# Shaping a nanobody against a bacterial acyltransferase

The starting design is a 119-residue nanobody that sits across several helices and a loop of a bacterial glycosyl-4,4'-diaponeurosporenoate acyltransferase. All structures and binding outcomes here are computational predictions, and none has been measured.

Target sequence: MFSPESLVKWYFTPKPFEKDGKVYEQLGIKHLEKLVVMIGTHFNSTHYFLKDFSISSLTHYEMNTRFFESTHLKGFGALVVAAVIVSPLTREGAAIAIAGAGMNLALVALQRYNRSRIYSIYDRKGLDH

Starting nanobody: QVKLQESGGGLVQPGGSLRLSCASSVPVDSIFAMGWYRQAPGKQRELVAGIQDNGATNYADSVKGRFTISRDDAKNTVFLQMNSLTTEDTAVYYCNALDTGPDSEPEYWGQGTQVTVSS

Backbone model:
């Protein structure tokens, strides 16, 4: 049965092509992740910080990826709209909006990369998720 | 199968330093997270420091500023530099790895290395 709750679960559950995050590694996601971690560490962010190796900490980490994915999805959508609106007015403004949209999409992919790796741990531990 | 080998433990005076090493049988950059736990007699095992393959690190509050975790991918080794040691740091230190590899258990432990801080 398709409900709002089941649709949300489906969206955030890694798809078969995302298993173990390998597709994202082939696209170079680890380089982006190192940069984001460096910036986040400078601002004392726990965004990419696994507190310990417990299931509770893995669950918390996974839930953070959902929050940040949603945030960057909104940023992507807003910047796509902005690019459309400003494109007849200024080429430089449109280019900036497109670059920002691209960065937000890359950060969505980063969240999905991290979540797919957490799900690999869940599967290997035999945990329901 | 991941195998972890600790070394570098021993007896040291208060205020001294030790460097623990944890050599891995597989590349450490393929292991999702590695860290050091410690267990003092009669106490629960606690995380001391962790490092993720993305470079993120974390420390227990009791060791922040004194201990540094690092990783050398070429040597497949994770290090714990322990400075300004006190008697409260006396424990068995265990290396731990959380791995996402398809052929491995999800979590591995070393045998432990004793650290004793005593005058």
């Amino acid at each position: 049965m398709f409900s709002p709750e089941s649709l949300v679960k489906w969206y955030f559950t890694p798809k078969p092509f995302e298993k173990d995050g390998k597709v994202y590694e082939q696209l170079g996601i680890k380089h982006l992740e190192k940069l984001v971690v460096m910036i986040g560490t400078h601002f004392n962010s726990t965004h990419y910080f696994l507190k310990d190796f417990s299931i509770s900490s893995l669950t918390h980490y996974e839930m953070n990826t959902r929050f940040f994915e949603s945030t960057h999805l909104k940023g992507f959508g807003a910047l796509v709209v902005a690019a459309v609106i400003v494109s007849p007015l200024t080429r430089e403004g449109a280019a900036i909006a497109i670059a920002g949209a691209g960065m937000n999409l890359a950060l969505v992919a980063l969240q999905r990369y991290n979540r797919s790796r957490i799900y690999s741990i869940y599967d290997r531990k035999g945990l329901d998720h | 199968q991941v195998k972890l080998q600790e070394s570098g433990g021993g007896l040291v005076q208060p205020g001294g330093s030790l460097r623990l090493s944890c050599a891995s049988s597989v590349p450490v950059d393929s292991i999702f997270a590695m860290g050091w736990y410690r267990q003092a007699p009669g106490k629960q095992r606690e995380l001391v420091a962790g490092i993720q393959d993305n470079g993120a690190t974390n420390y227990a509050d009791s060791v922040k500023g004194r201990f540094t975790i690092s990783r050398d991918d070429a040597k497949n080794t994770v290090f714990l530099q322990m400075n300004s040691l006190t008697t409260e740091d006396t424990a068995v230190y265990y290396c731990n790895a959380l791995d996402t590899g398809p052929d491995s258990e999800p979590e591995y432990w070393g045998q432990g290395t004793q650290v004793t801080v005593s005058s």

Numbering is sequential along each chain, and residues belong to the nanobody unless marked as the target's.

All three binding loops (CDRs) take part. In CDR1, F32 rests against target R117, I118 and I121. In CDR2, D53 forms salt bridges with target K30 and R117, while N54 meets target E33 and V37. CDR3 runs along the target helix bearing R124 and K125. Meanwhile, A33, N96, L98 and framework residue Y37 gather around target F53.

Each round mutates the parent sequence, the best design so far, and only improvements are carried forward.

## The loops around target K30 and R117

Round 1 tries D29Q, and computed binding is about unchanged. The backbone hydrogen bond to target K30 fades to a glancing contact, suggesting that it contributes little.

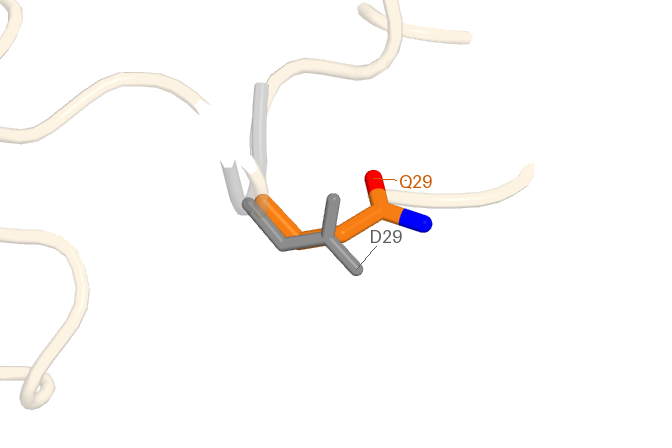
D29Q has no target residue near enough to draw; close-ups show old side chains in gray, new ones in orange and target residues in blue. In every panel, a dashed line is a polar contact in that particular model; a bond that most other predictions lack is treated as absent in the text.

In round 2, I31V+G55D+N58T+T100S is predicted to strengthen binding and becomes the parent sequence. S100 hydrogen-bonds to target R117, whereas threonine lay against target R117 and I121 and made a backbone bond to target S120. V31 grazes target R117, and D55 brings a complementary charge near target K34. T58 leans on target K51, giving up asparagine's bond to that backbone and its contact with target F49. The new polar pairings may suit this basic surface, but no mutation can be credited alone.

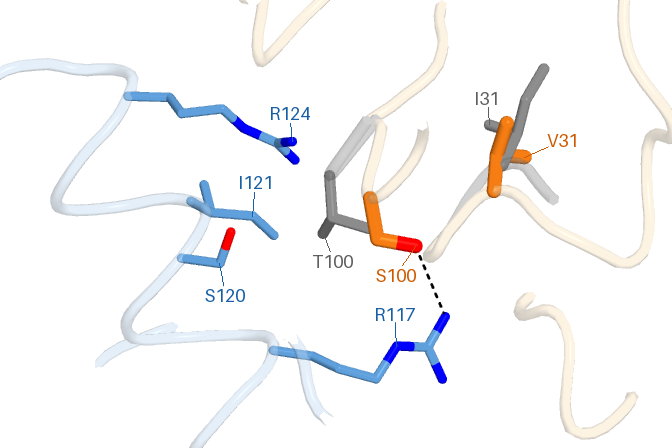
T100S and I31V are shown with target R117, S120, I121 and R124.

Round 3 introduces D53M+N54F+N96W+E107D, which ranks far lower. No reliable bound arrangement emerges. Methionine cannot keep the salt bridges of D53, nor phenylalanine the hydrogen bond from N54 to target E33. Tryptophan may also crowd target F53, and the shorter D107 may fall short of target K125.

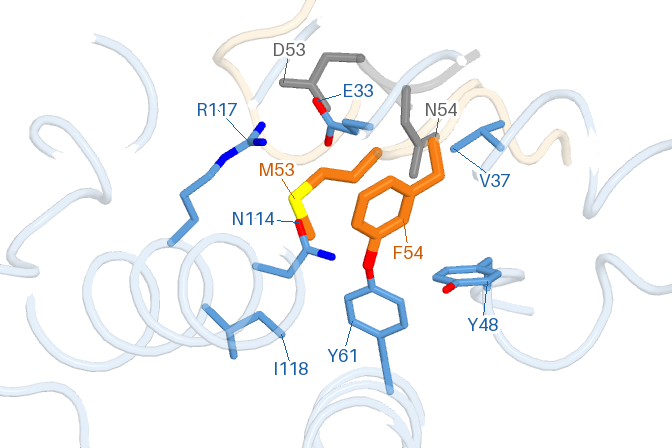
N54F and D53M appear among target residues including E33, V37, Y48 and R117.

With F32N in round 4, computed binding goes down sharply. The nanobody can no longer be placed with confidence. F32 lies against target R117 and I121, so a small polar amide probably fails to cover their hydrocarbon surfaces.

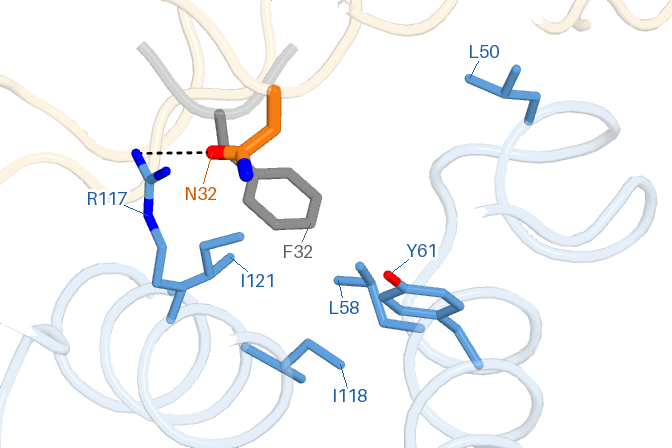
F32N is shown with target L50, L58, Y61, R117, I118 and I121.

## CDR2 and the tip of CDR3

Round 5 tests N54I+G101A+S104V, which is predicted to impair binding greatly. Isoleucine still touches target E33 and V37 but cannot hydrogen-bond to the glutamate, and Q52 loses its bond to the backbone of target Y48. A101 and V104 both make backbone bonds to target R124, so suspicion falls mainly on position 54.

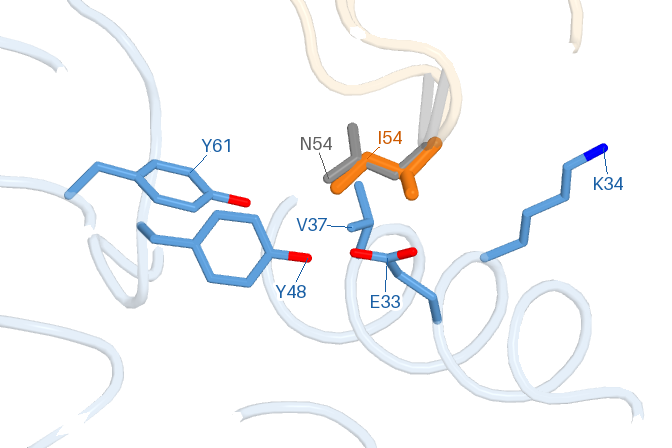
N54I is shown beside target E33, K34, V37, Y48 and Y61.

S30I+A56P+G101A, in round 6, is far inferior by the score. The model finds no dependable complex. Proline may distort CDR2 where A56 meets target F49. G101A has now appeared in two poor variants, although neither isolates it.

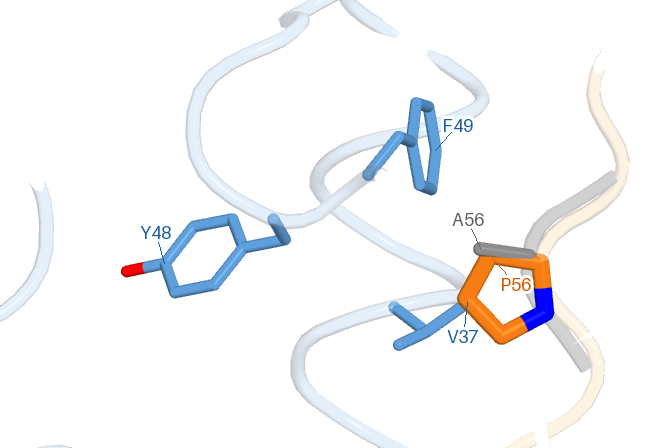
A56P appears with target V37, Y48 and F49.

## The edges of CDR3 and CDR1

Round 7 makes D99Q and ranks level with the parent sequence. A backbone hydrogen bond to target R124 gives way to a faint contact with target I121. New contacts from F32 to target L50 and from D55 to target K34 may compensate.

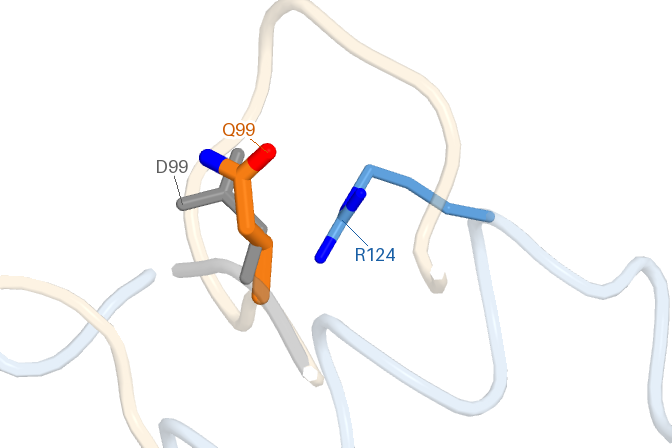
D99Q is shown near target R124.

In round 8, V31W leaves predicted binding much the same. Valine only brushes target R117, and tryptophan finds no lasting partner, so its bulk seems to go unused. Contacts gained elsewhere, including a bond from N54 to the backbone of target Y48, bring no evident benefit.

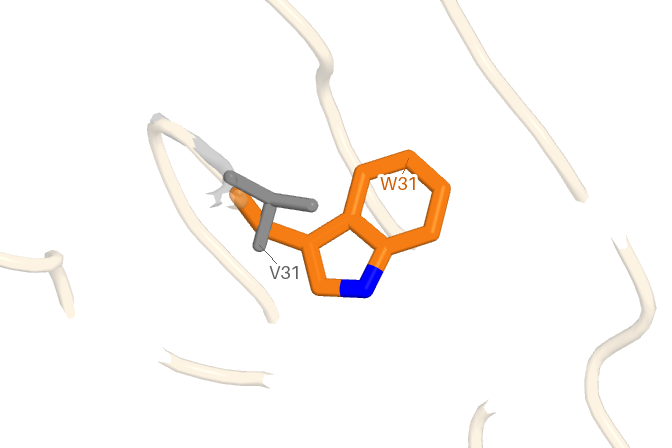
V31W is shown with no target residue close enough to draw.

Round 9 combines D29L+V31I+D103N, and the ranking holds steady. L29 keeps the hydrogen bond to target K30, which runs through the backbone and needs no acidic side chain. Positions 31 and 103 lose only marginal contacts with target R117 and R124, which may explain their tolerance.

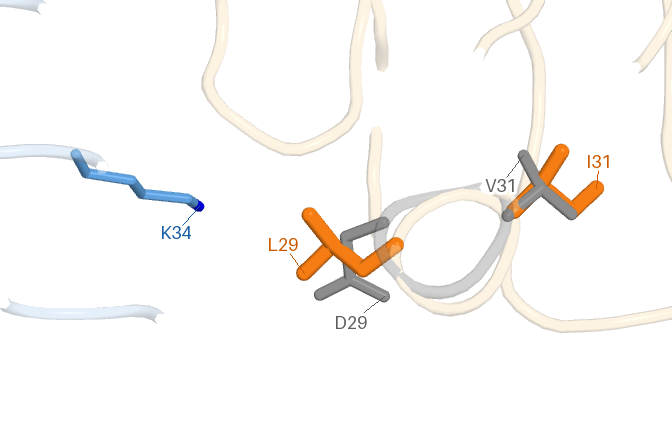
D29L and V31I appear with target K34.

## Contacts with target F53, R117 and R124

Round 10 brings D29H+A33V+D53G+A56S, which is predicted to weaken binding severely. Glycine removes the salt bridges to target K30 and R117, and S56 leaves target F49. V33 still meets target F53, but Y37 and Q52 lose their bonds to the target backbone at F53 and Y48. The missing salt bridges are a plausible cause, though not an isolated one.

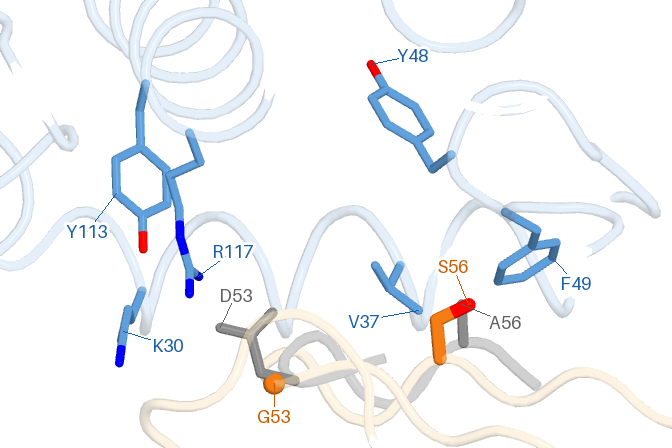
D53G and A56S are shown with target K30, V37, Y48, F49, Y113 and R117.

G101N, in round 11, ranks higher and joins the parent sequence. The backbone bond to target R124 persists, while F32 gains contact with target L50 and P106 with target I121. Asparagine finds no new partner itself, so it may act indirectly, perhaps by restraining a loop that glycine leaves flexible.

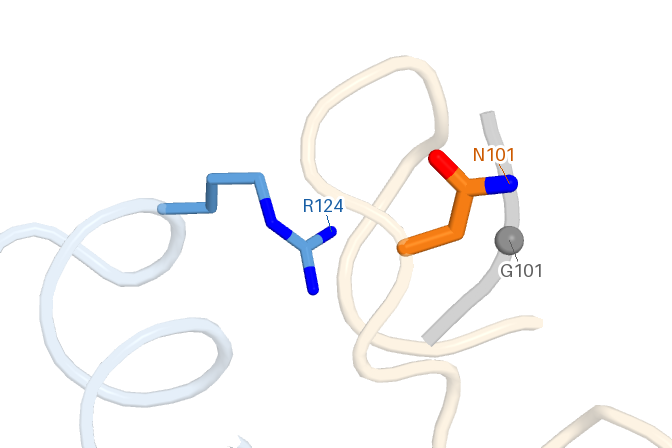
G101N is shown beside target R124.

Round 12 tries S104G, with little effect on computed binding. Either residue makes a backbone hydrogen bond to target R124, so the serine hydroxyl appears dispensable.

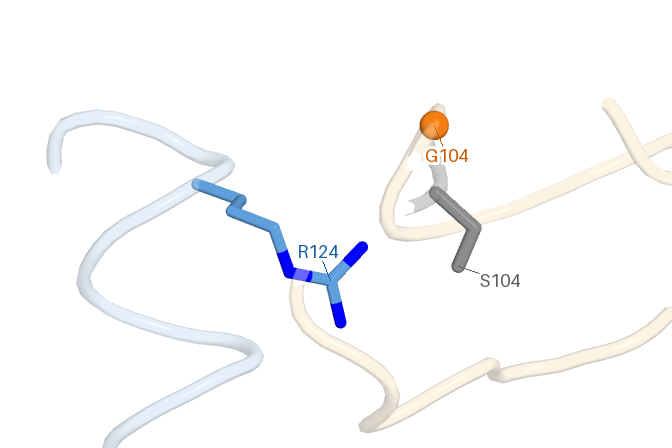
S104G appears next to target R124.

In round 13, A33R+N54A+T57L+P102L ranks far below the parent sequence. No trustworthy pose remains to inspect. Arginine puts bulk and charge where A33 fits against target F53, and alanine lacks the amide with which N54 can bond to target E33. Replacing P102, which touches target D20, could also reshape CDR3.

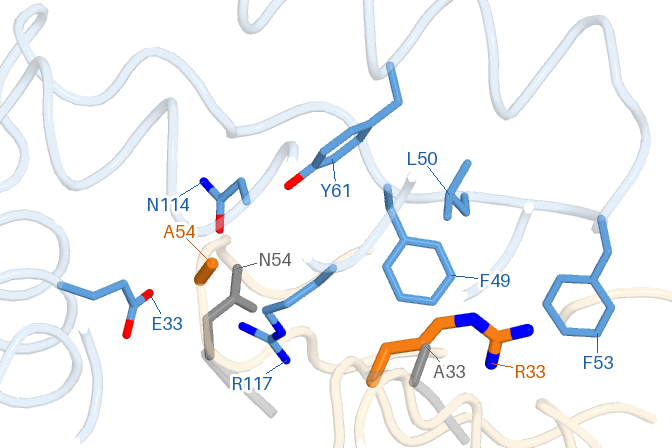
N54A and A33R are shown among target residues including E33, F49, L50 and F53.

Round 14 applies D99Q to the current parent sequence, and computed binding goes down. As in round 7, the backbone bond to target R124 disappears, but now S100 also loses its bond to target R117 and P106 its contact with target I121. With N101 present, the loop seems to depend more on D99, so a mutation that is neutral in one background can be costly in another.

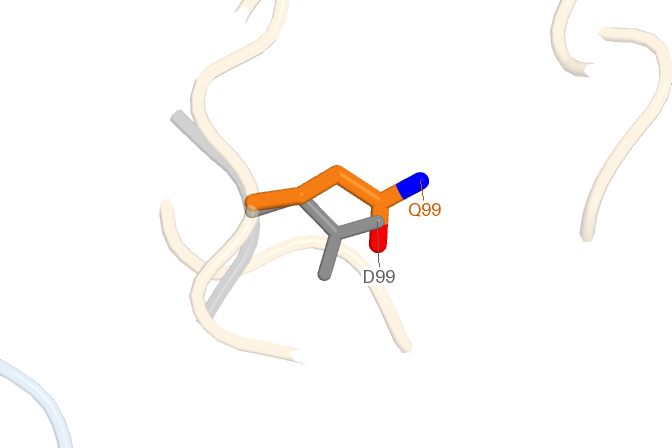
D99Q is shown without target residues, none being near enough to draw.

## CDR1 and CDR2 against the target helices

Round 15 tests S30E+F32L+S104G, which is predicted to improve binding and is carried forward. Leucine keeps contact with target R117 but gives up the ring's contacts with target L50, Y61, I118 and I121. L98 now reaches target I121, and D53 no longer sits close to the like charge of target E33. E30 only skims target K30 and R117, though its charge complements theirs. Better electrostatics may outweigh the lost packing. Since S104G alone is neutral, the gain probably involves position 30, position 32 or both.

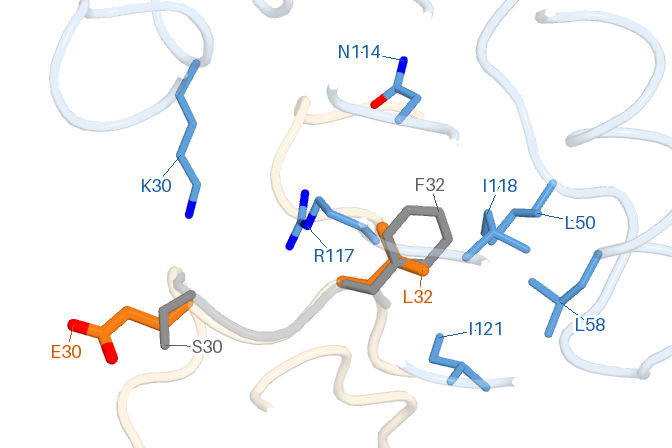
F32L and S30E appear with target residues including K30, L50, R117 and I121.

With V31I+D55G+S100T+N101D in round 16, predicted binding weakens greatly. G55 loses contact with target K34, T100 lacks serine's hydrogen bond to target R117, and L98 parts from target L58. I31 and D101 keep their predecessors' contacts. Three of these mutations undo changes from round 2, which fits a role for D55 and S100, but the new charge at 101 may also matter.

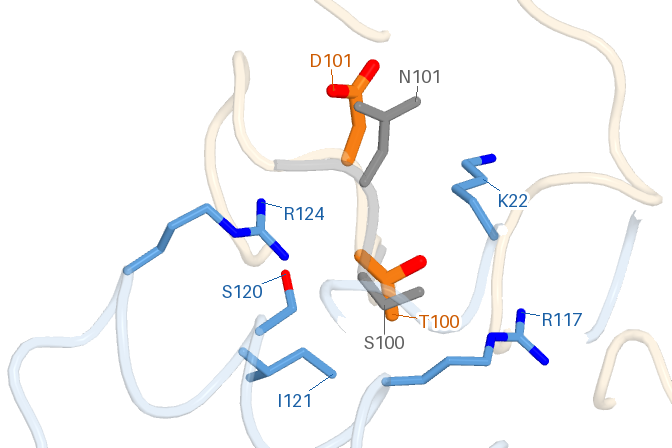
S100T and N101D are shown with target K22, R117, S120, I121 and R124.

Round 17 makes V31A+N54G+G104M, which is far inferior by the score. Positions 31 and 104 keep their contacts, but G54 loses the hydrogen bonds to target E33 and the backbone of target Y48. D53 again lies near target E33, and D55 slips from target K34. Disruption of CDR2 is the likeliest explanation.

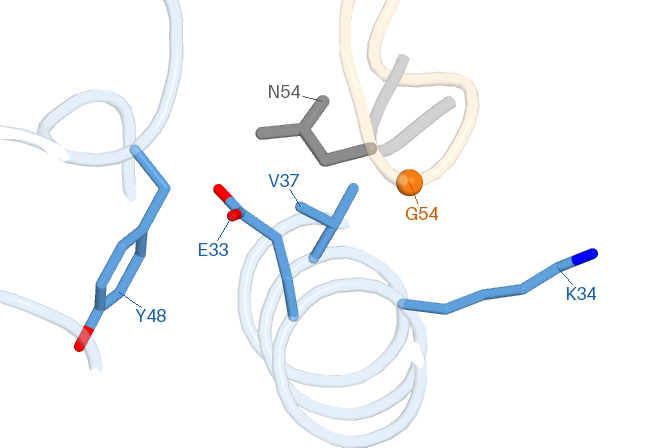
N54G appears with target E33, K34, V37 and Y48.

## What the target wants from a binder

The best design comes from round 15 and carries S30E+I31V+F32L+G55D+N58T+T100S+G101N+S104G. It ranks far higher than the start, and its interface is predicted with confidence.

Final nanobody: QVKLQESGGGLVQPGGSLRLSCASSVPVDEVLAMGWYRQAPGKQRELVAGIQDNDATTYADSVKGRFTISRDDAKNTVFLQMNSLTTEDTAVYYCNALDSNPDGEPEYWGQGTQVTVSS

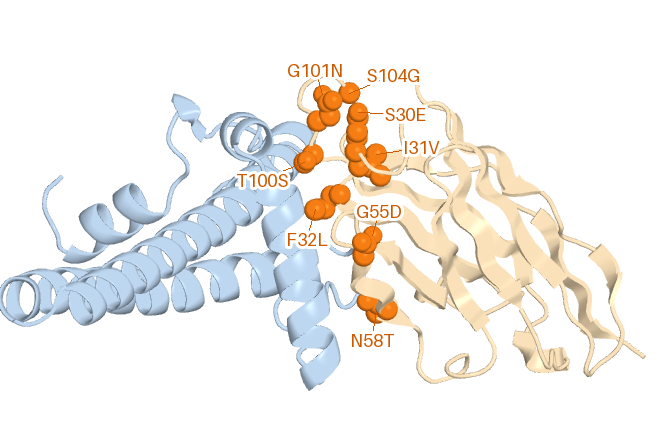
The final complex shows the target in pale blue and the nanobody in pale orange, with side chains that differ from the start as orange spheres.

The predictions favor a polar, acidic CDR2, with D53 pairing with target K30 and R117, N54 bonding to target E33, D55 beside target K34 and Q52 holding the target loop's backbone. Every variant that replaces D53 or N54 ranks far lower, although each carries other mutations too.

They also favor a hydrophobic residue at position 32, either leucine or phenylalanine, and the best design keeps a small A33 with Y37 and L98 around target F53. In CDR3, the preferred combination is D99, S100 and N101, which offers hydrogen bonds to target R117 and R124, while E107 pairs with target K125.

Positions 29, 31 and 104 tolerate some variation. The predictions argue against a small polar residue at 32 and, less directly, against stripping CDR2 of its polar side chains, placing proline at 56 or crowding target F53 with large residues.